The surface this binder covers is mostly loop: a glycine-rich stretch carrying a valine and a phenylalanine, a second loop with a tryptophan among charged residues, and parts of the neighbouring loops and strands. It belongs to a protease inhibitor I42 family protein from Methylobacterium, and the binder is an antibody Fv. All structures and binding outcomes here are computed predictions, and none comes from an assay.

Target sequence: MSTSTKHGVAKVGDDGTVALSAPADGVGGFRWQLELPPEVGTLVSREQSPGGAVGAGSETTFIVKVNDPDGGPVQLVKKRPWEQQPVEVLRYTISRD

Starting antibody: VH: EVKLQESGGGLVQPGGSMKLSCVASGFTFSDHYMSWVRQSPEKGLEWVAEIGTKSYNYATHYAESVKGKFIISRDDSKSRLYLQMNSLRAEDTGIYYCVLYTPGGDSGQYWGQGTSVTVSS VL: DIQLTQSPAFMAASPGEKVTITCSVSSSVASGLFHWYQQKSETSPKPWIYGASNLASGVPVRFSGSGSGTSYSLTISSMEAEDAATYYCQQIDQIPSTFGGGTKLEIK

Backbone model:
């Protein structure tokens, strides 16, 4: 099993929240999990939505109320909860600008 | 030896209901996610639904085409997987397979032989 | 939903010929959650290649799989009569899981 890592940037909105998006959860218990340092912020919601375009995948979105965007590393990991090795990692830089 | 055997298919009129069953053996059924996949000439292979284990509160997911119509369930004490199908339409016609998910590193998926469902007036 | 497009839809090969079947995926998926199946008439699909490149138990070594992201292939190094079947690709990386439309492979 191999792990892929991608990077993204997310901008804090006018309401002080940021949306951290990933593709949908996988079949068989593969789920996106947010690794969020408490100094960065708090999780508000976790939602899934259908993809917009034909052939597009669905999205899993974590809404975070941001406190200190530089308070530590933020990432989403896709794995089964009992397994240690994720199949995919999305690292996020949070920007107020 | 893993064995999966489906039953409960047959002919049903549009708007009708049917409940499929799958008996499992050769593994600890309660430890594994299970799913249903169907196959028809018009749509090919189509994932239908999955159900998780007790430790994941038996979480379910459905294909959009069957959401609100089909209910996947399991009875771990009997090693059985079920699919309750309601409001059936012609496009639900196909062969329905019981599928065992395995961890990615130790074996592939296992499929039953299938049970045929025909929705026709 | 992730769309898988197999190519070709149909082909015939003589004994000994090299065969390549491709599967194009509309958005990147983890290769460890990408699979191939072989299906013969009146039987259920059989797992054939899992995690893009690993042969299922009992699959002849003339089969191989490769690819990552959005592009995957199944190769038969030397066609044999018993390889005539329909081959399907599948991703389980994103709900809903989806399959390709199949490639029907015949022996000439």
């Amino acid at each position: 099993m191999s792990t892929s890592t991608k990077h993204g940037v997310a901008k804090v909105g006018d309401d002080g929240t940021v949306a951290l998006s990933a593709p949908a959860d996988g079949v068989g218990g593969f789920r996106w999990q947010l690794e969020l340092p408490p100094e960065v912020g708090t999780l508000v919601s976790r939602e899934q939505s259908p993809g917009g375009a034909v052939g597009a995948g669905s999205e899993t979105t974590f809404i975070v109320k941001v406190n200190d965007p530089d308070g530590g590393p933020v990432q989403l990991v896709k794995k089964r909860p009992w397994e240690q090795q994720p199949v995919e990692v999305l690292r996020y830089t949070i920007s107020r600008d | 030896e893993v064995k999966l055997q489906e039953s409960g298919g047959g002919l049903v009129q549009p708007g009708g209901s049917m409940k499929l069953s799958c008996v499992a053996s050769g593994f600890t059924f309660s430890d594994h996610y299970m799913s249903w996949v169907r196959q028809s000439p018009e749509k090919g292979l189509e994932w239908v639904a999955e159900i998780g284990t007790k430790s994941y509160n038996y979480a379910t997911h459905y294909a959009e085409s069957v959401k609100g119509k089909f209910i996947i369930s399991r009875d771990d004490s009997k090693s059985r997987l079920y699919l309750q199908m309601n409001s059936l339409r012609a496009e639900d016609t196909g062969i329905y397979y019981c599928v065992l998910y395995t961890p990615g590193g130790d074996s592939g998926q296992y499929w039953g032989q299938g049970t045929s469902v025909t929705v026709s007036s | 939903d992730i769309q898988l497009t197999q190519s070709p839809a149909f082909m015939a090969a003589s004994p000994g010929e090299k065969v390549t079947i491709t599967c194009s995926v509309s958005s990147s998926v983890a290769s460890g959650l990408f699979h191939w199946y072989q299906q013969k008439s009146e039987t259920s699909p059989k797992p054939w290649i899992y995690g893009a490149s690993n042969l299922a138990s009992g699959v002849p070594v003339r089969f191989s799989g490769s690819g990552s992201g959005t592009s995957y292939s199944l190769t038969i190094s030397s066609m044999e009569a018993e390889d005539a079947a329909t081959y399907y690709c599948q991703q389980i990386d994103q709900i809903p899981s989806t399959f390709g439309g199949g490639t029907k492979l015949e022996i000439k």

Numbering runs sequentially along each chain rather than by an antibody scheme. Antibody residues are marked heavy or light, and unmarked residues are the target's. Each design is built on and compared with the working design, the best so far, which at first is the starting antibody.

Q: Heavy Tyr33 in CDR-H1 rests against the target's Gly28, Gly29 and Trp82, while heavy Gly105 in CDR-H3 grazes Met1. What does heavy Y33F+G105K do?

A: The predicted effect is positive, and this becomes the working design. Heavy Phe33 keeps both glycines but leaves Trp82, and heavy Lys105 finds no lasting partner. Heavy Tyr56 gains a hydrogen bond to the Gly29 backbone and packing on Gly29 and Arg31, though light-chain hydrogen bonds to Gly26 and Gly55 go. Removing the hydroxyl may let the rings settle better on the glycine-rich loop, but neither change is tested alone.

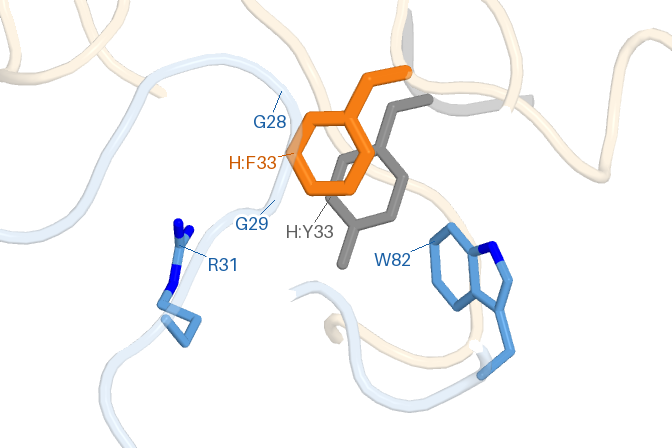
Heavy Y33F beside Gly28, Gly29, Arg31 and Trp82, with the old side chain gray, the new one orange and target residues blue. Each close-up shows one of several predicted models, with close polar atoms joined by dashes; the description keeps to bonds found in a majority of the models.

Q: Light Leu33 in CDR-L1 lies on Phe30 and Val87, and light Gln94 in CDR-L3 brushes Asp25, Gly26 and Val27. How does light L33D+Q94K fare?

A: It is predicted to weaken binding greatly and is dropped. No reliable pose emerges, so the new contacts are unknown. One plausible cost is pressing a charged aspartate against a hydrophobic patch.

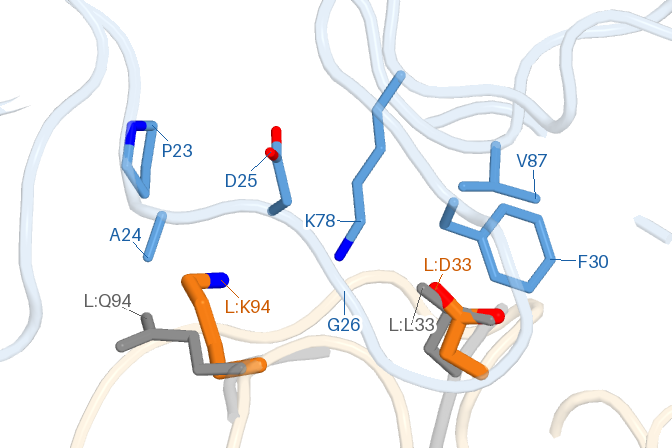
Light L33D+Q94K with Asp25, Gly26, Phe30, Lys78 and Val87.

Q: Heavy Pro103 in CDR-H3 only just reaches Arg80. What follows from heavy P103D?

A: Predicted binding is about the same, so the working design stays. The aspartate skims Met1, Arg80 and Glu83, and the light chain picks up contacts with Gly55 and Ala56. Any attraction to Arg80 may be offset by the like charge of Glu83.

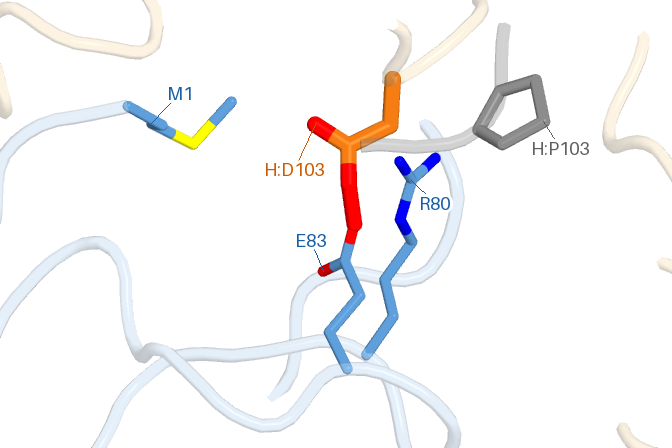
Heavy P103D near Met1, Arg80 and Glu83.

Q: Heavy Tyr56 in CDR-H2 hydrogen-bonds to the Gly29 backbone and leans on Gly29 and Arg31. Light Ile92 in CDR-L3 holds Val27 by packing and a backbone hydrogen bond. What about heavy Y56H + light I92L?

A: The predicted effect is negative, and neither change is kept. Light Leu92 preserves the Val27 contacts, whereas heavy His56 loses Gly29 and Arg31 and merely grazes Pro81 and Trp82. The shorter ring is the likelier cause, although the leucine could contribute.

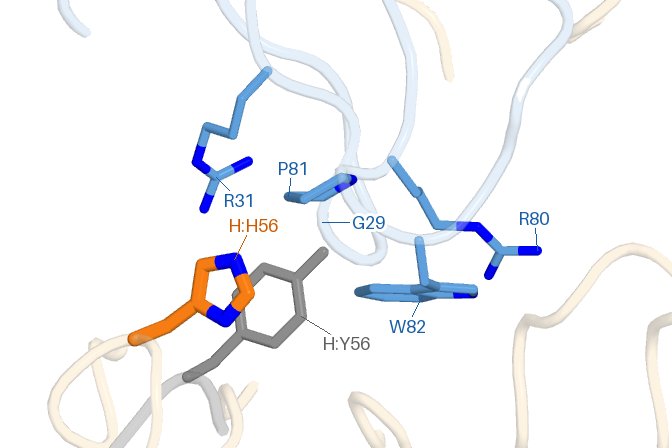
Heavy Y56H among Gly29, Arg31, Pro81 and Trp82.

Q: Light Leu33 covers Phe30 and Val87. Light Asp93 in CDR-L3 makes a salt bridge and a backbone hydrogen bond with Lys78, but sits near the like-charged Glu88. What comes of light L33F+D93W?

A: The pair is predicted to weaken binding and is set aside. Light Phe33 adds Met1, while light Trp93 keeps the backbone bond and lies across Lys78, Val87 and Glu88. The salt bridge is gone and the pose shifts, costing contacts elsewhere with Val27 and Glu88. Extra bulk apparently fails to repay those losses.

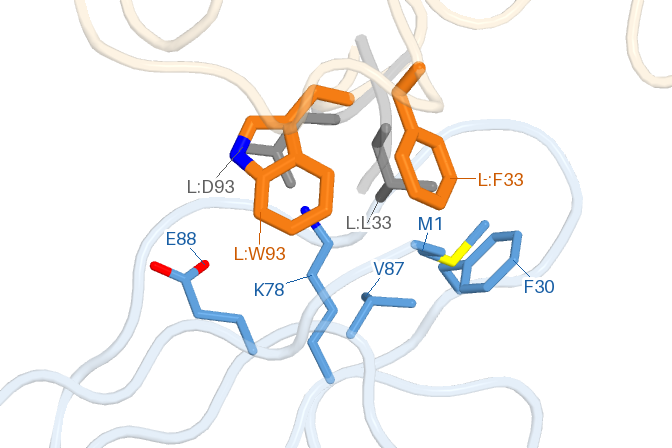
Light L33F+D93W with Met1, Phe30, Lys78, Val87 and Glu88.

Q: Heavy Gly104 in CDR-H3 lightly touches Arg80 and Glu83. Does heavy G104I matter?

A: The predicted effect is neutral, and the glycine stays. The isoleucine reaches Phe30, a reasonable hydrophobic match, so the contacts do not explain the lack of gain.

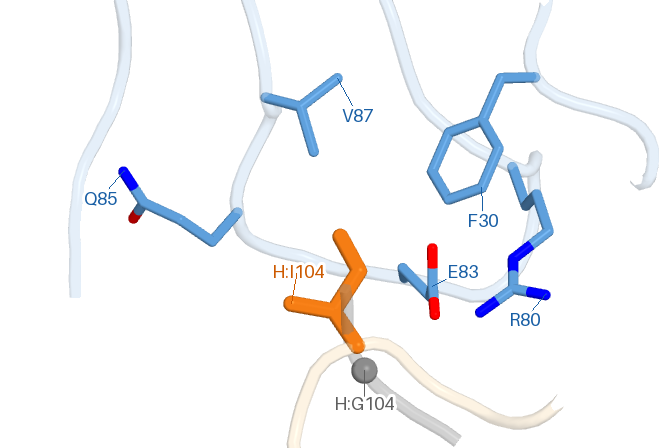
Heavy G104I near Phe30, Arg80 and Glu83.

Q: Light Ser97 in CDR-L3 makes glancing contact with Val27. What happens with light S97P?

A: Binding is predicted to weaken, so the serine remains. Proline sits more firmly on Val27, but light Ile95 loses Asp25. The rigid ring may bend CDR-L3 into a less suitable shape.

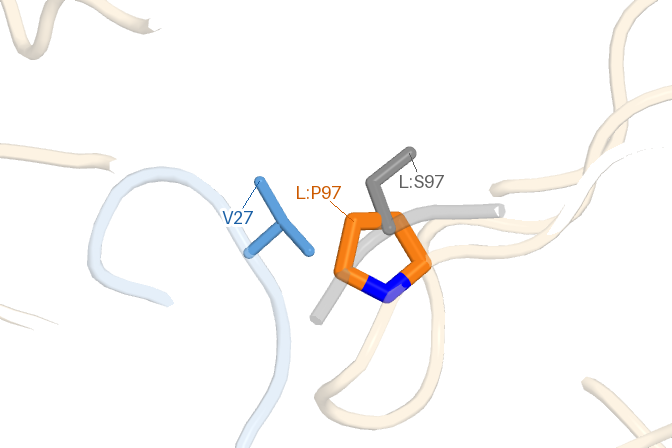
Light S97P next to Val27.

Q: Heavy Glu50 in CDR-H2 touches Val27 and hydrogen-bonds to the Gly28 backbone, while heavy Pro103 grazes Arg80. How does heavy E50W+P103Q compare?

A: The predicted effect is strongly negative, and the design is discarded. The complex cannot be placed with confidence. A bulky tryptophan probably crowds the glycine-rich loop and forfeits the hydrogen bond, though its share is not separated from the glutamine's.

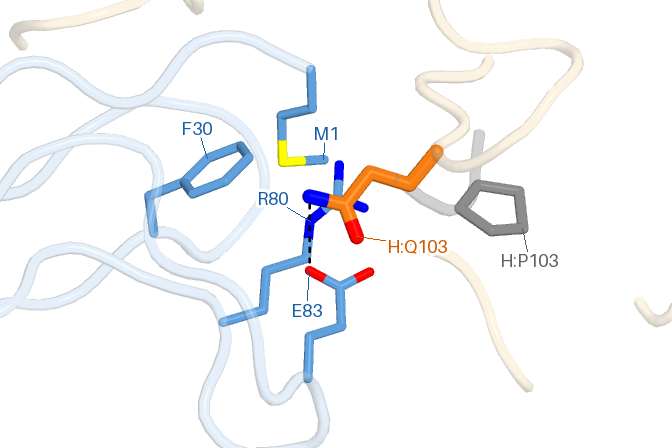
Heavy P103Q with Met1, Phe30, Arg80 and Glu83.

Q: Light Ser31 in CDR-L1 brushes Ser2 and Ser4. What does light S31D do?

A: Predicted binding holds level, and the change is not adopted. The aspartate hydrogen-bonds to Ser2, while light Ile95 loses Asp25. The new bond may simply replace one with water.

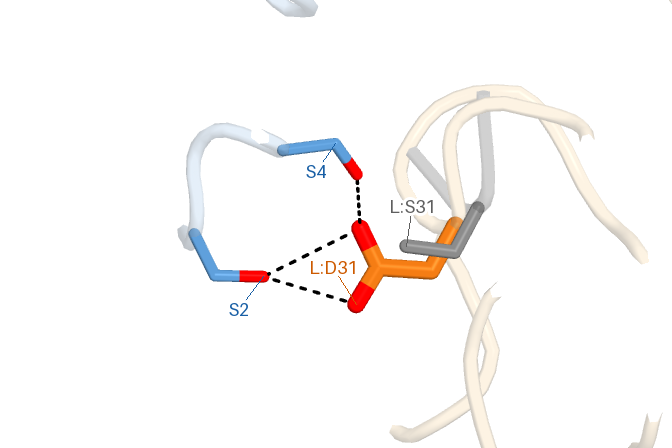
Light S31D beside Ser2 and Ser4.

Q: Heavy Phe33 lies on Gly28 and Gly29, and heavy Lys105 has no stable contact. What results from heavy F33Y+K105S?

A: This design is predicted to weaken binding and is not kept. Heavy Tyr33 regains Trp82, heavy Ser105 meets Phe30, and the light chain gains contacts at Gly55 and Ala56 but loses one at Asp25. Heavy Tyr56 loses its hold on Gly29. That mirrors the first design and suggests that a hydroxyl at heavy position 33 interferes with this hold.

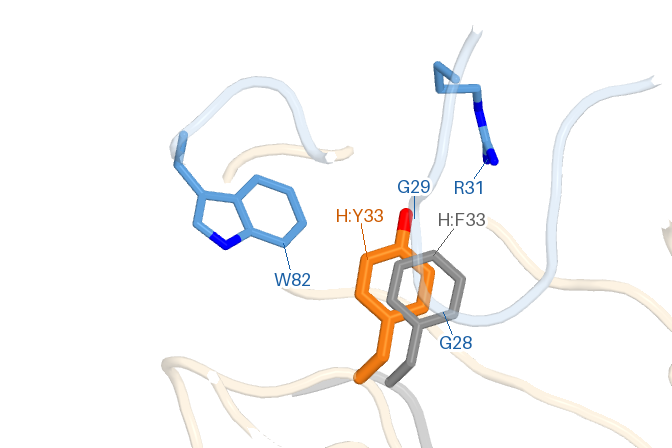
Heavy F33Y with Gly28, Gly29, Arg31 and Trp82.

Q: In CDR-H3, heavy Pro103 skims Arg80 and heavy Ser107 has no regular partner. What about heavy P103D+S107G?

A: There is little predicted difference, and the working design stands. Heavy Asp103 hydrogen-bonds to Arg80 through its own backbone, and heavy Gly107 remains unengaged. Again the aspartate forms no salt bridge, which may be why its charge brings nothing.

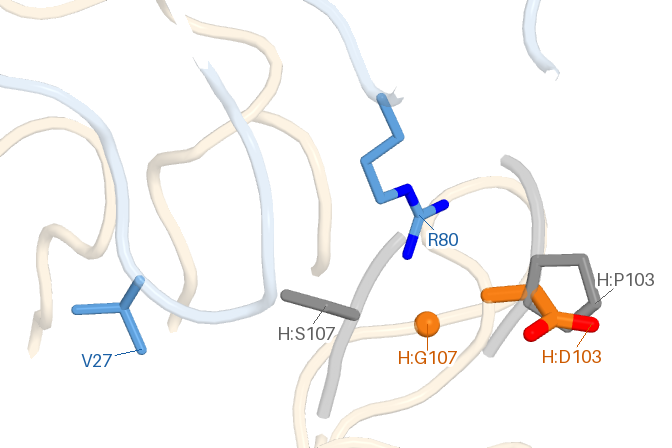
Heavy P103D+S107G with Val27 and Arg80.

Q: Heavy Lys105 makes no lasting contact, and light Tyr50 in the framework rests on Met1. How does heavy K105N + light Y50W fare?

A: The predicted effect is neutral, so neither is carried forward. The asparagine just reaches Arg80, and the tryptophan takes over the Met1 contact. Either aromatic ring seems able to do that job.

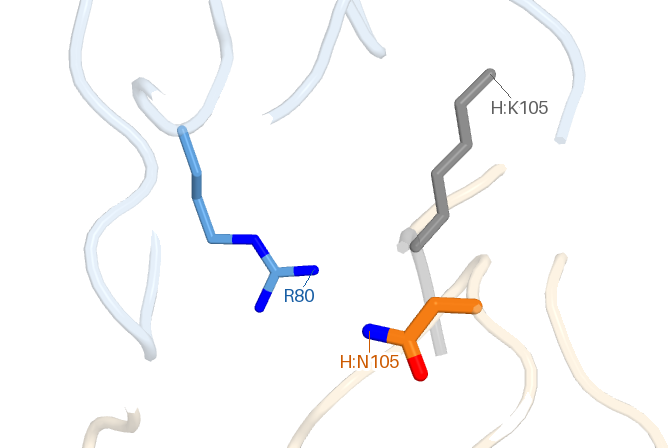
Heavy K105N near Arg80, with the old binder laid onto the new pose.

Q: With heavy Pro103 at the edge of Arg80 and heavy Lys105 still unengaged, what does heavy P103T+K105G do?

A: It is predicted to strengthen binding and becomes the working design. Heavy Thr103 lies against Trp82 and hydrogen-bonds to it through its own backbone, while heavy Gly105 grazes Met1 and Glu83. Heavy Ser107 gains Phe30, and light Ile95 gains Ala56. Removing a proline and restoring a glycine may together free CDR-H3 to fit the surface.

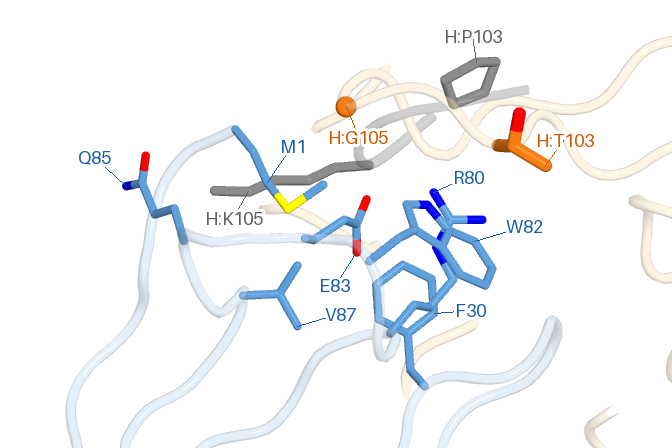
Heavy P103T+K105G among Met1, Phe30, Arg80, Trp82 and Glu83.

Q: Heavy Phe33 covers Gly28 and Gly29. What is the effect of heavy F33T?

A: The predicted effect is large and negative, so phenylalanine stays. No dependable pose is found. Glycines leave their backbone open to a flat ring, and a small, branched threonine probably cannot cover it.

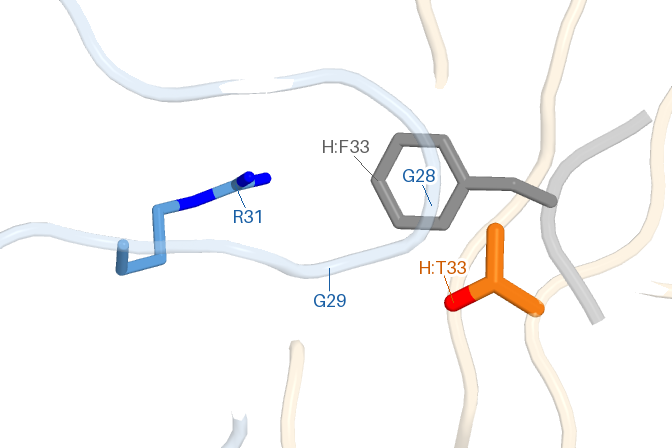
Heavy F33T beside Gly28, Gly29 and Arg31.

Q: Light Ile95 in CDR-L3 contacts Gly26, Val27, Ala56 and Gly57. What follows from light I95Y?

A: Binding is predicted to strengthen, and the change joins the working design. Tyrosine keeps Gly26 and Val27, gives up Ala56 and Gly57, and hydrogen-bonds to Arg31. Light Leu33 gains Lys78, while heavy Glu50 loses Val27. The likely benefit is a ring that maintains packing while extending a polar tip to the arginine.

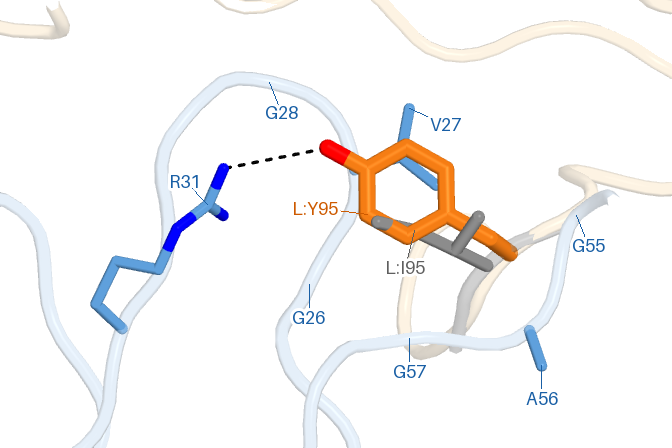
Light I95Y with Gly26, Val27, Arg31, Ala56 and Gly57.

Q: Heavy Tyr56 hydrogen-bonds to the Gly29 backbone and lies against Gly29, Arg31 and Pro81. The backbone of heavy Gly104 bonds to Arg80. What comes of heavy Y56T+G104R?

A: The predicted effect is negative, and both are dropped. Heavy Thr56 has no steady partner. Heavy Arg104 trades Arg80 for packing on Met1 and Gln85 and a bond to the Gln85 backbone, and heavy Thr103 lets go of Trp82. The missing ring, a rearranged CDR-H3 or both could be responsible.

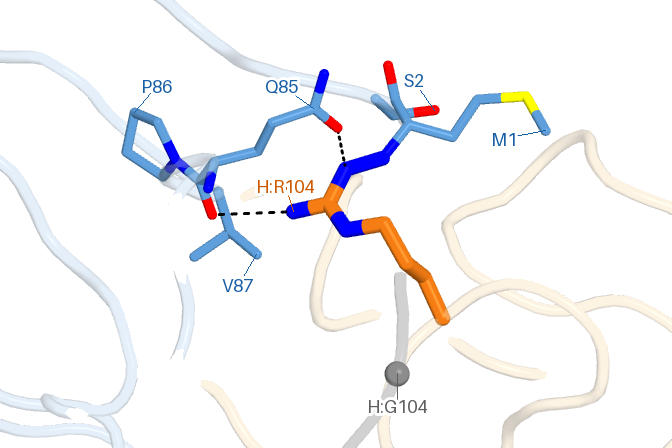
Heavy G104R near Met1 and Gln85, with the old binder laid onto the new pose.

Q: Light Ile92 packs against Val27 and pairs with it backbone to backbone. How does light I92F compare?

A: It is predicted to weaken binding, so isoleucine remains. Phenylalanine keeps both contacts and adds Gly28, but light Tyr95 loses its bond to Arg31 and light Leu33 loses Lys78. The larger side chain seems to displace its neighbours.

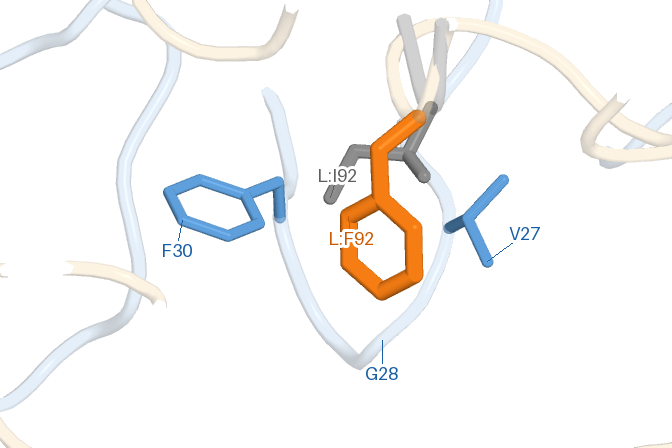
Light I92F beside Val27, Gly28 and Phe30.

Q: Heavy Ser107 rests on Phe30, and light Ile92 holds Val27 as before. What does heavy S107T + light I92T do?

A: Predicted binding is essentially unchanged, and the working design stays. Heavy Thr107 keeps Phe30. Light Thr92 retains the backbone bond without the packing, and light Leu33 loses Lys78. Side-chain packing at light position 92 may be dispensable, unless the other change compensates.

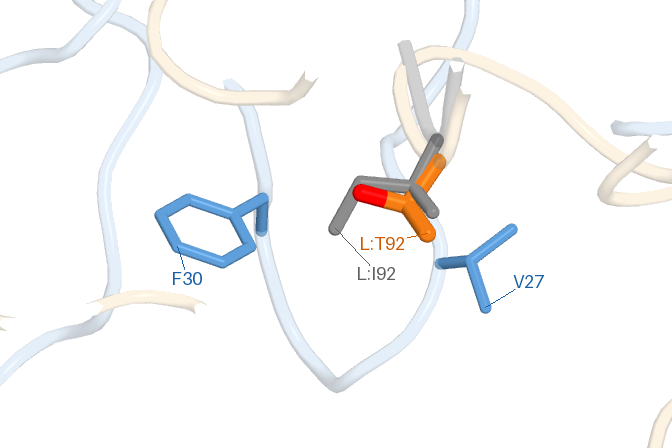
Light I92T with Val27 and Phe30.

The best design overall carries heavy Y33F+P103T and light I95Y, with heavy position 105 back at its original glycine. Together these changes are predicted to strengthen binding greatly over the start, and the interface is modelled with confidence.

Final antibody: VH: EVKLQESGGGLVQPGGSMKLSCVASGFTFSDHFMSWVRQSPEKGLEWVAEIGTKSYNYATHYAESVKGKFIISRDDSKSRLYLQMNSLRAEDTGIYYCVLYTTGGDSGQYWGQGTSVTVSS VL: DIQLTQSPAFMAASPGEKVTITCSVSSSVASGLFHWYQQKSETSPKPWIYGASNLASGVPVRFSGSGSGTSYSLTISSMEAEDAATYYCQQIDQYPSTFGGGTKLEIK

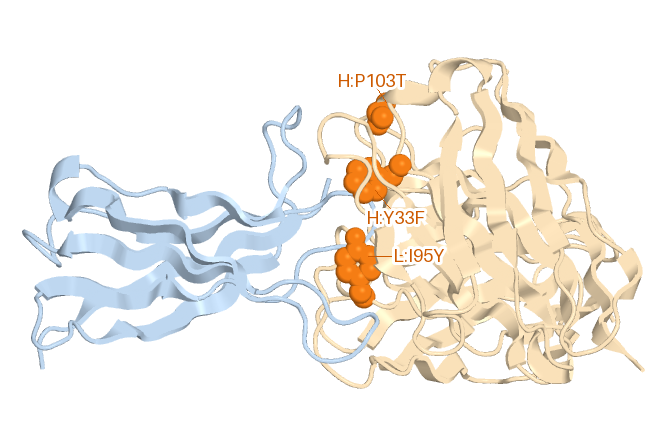
The whole final complex, with the target pale blue, the binder pale orange and side chains that differ from the start as orange spheres.

The predictions favor a binder that closely wraps the target's Gly26 to Arg31 stretch. On the heavy side, that means a flat ring at position 33, apparently best without a hydroxyl, with heavy Glu50 and heavy Tyr56 hydrogen-bonding to the exposed glycine backbone. On the light side, it means tyrosine at position 95 to reach Arg31, and a modest side chain at position 92, whose backbone pairs with Val27.

Around this core, the favored design keeps hydrophobic light Leu33 on Phe30 and Val87 and acidic light Asp93 against Lys78. CDR-H3 offers backbone hydrogen bonds to Arg80 and Trp82, with heavy Thr103 followed by glycines. The preferences at heavy 50, 56 and 103 and light 33 and 93 rest on paired changes and are less certain.

The predictions argue against shrinking the heavy-chain rings over the glycines, placing a charge on the hydrophobic patch, putting proline at light 97, or forcing large aromatics into heavy 50, light 92 or light 93. An added contact is often not enough on this target, especially when it disturbs the hydrogen bonds and packing already in place.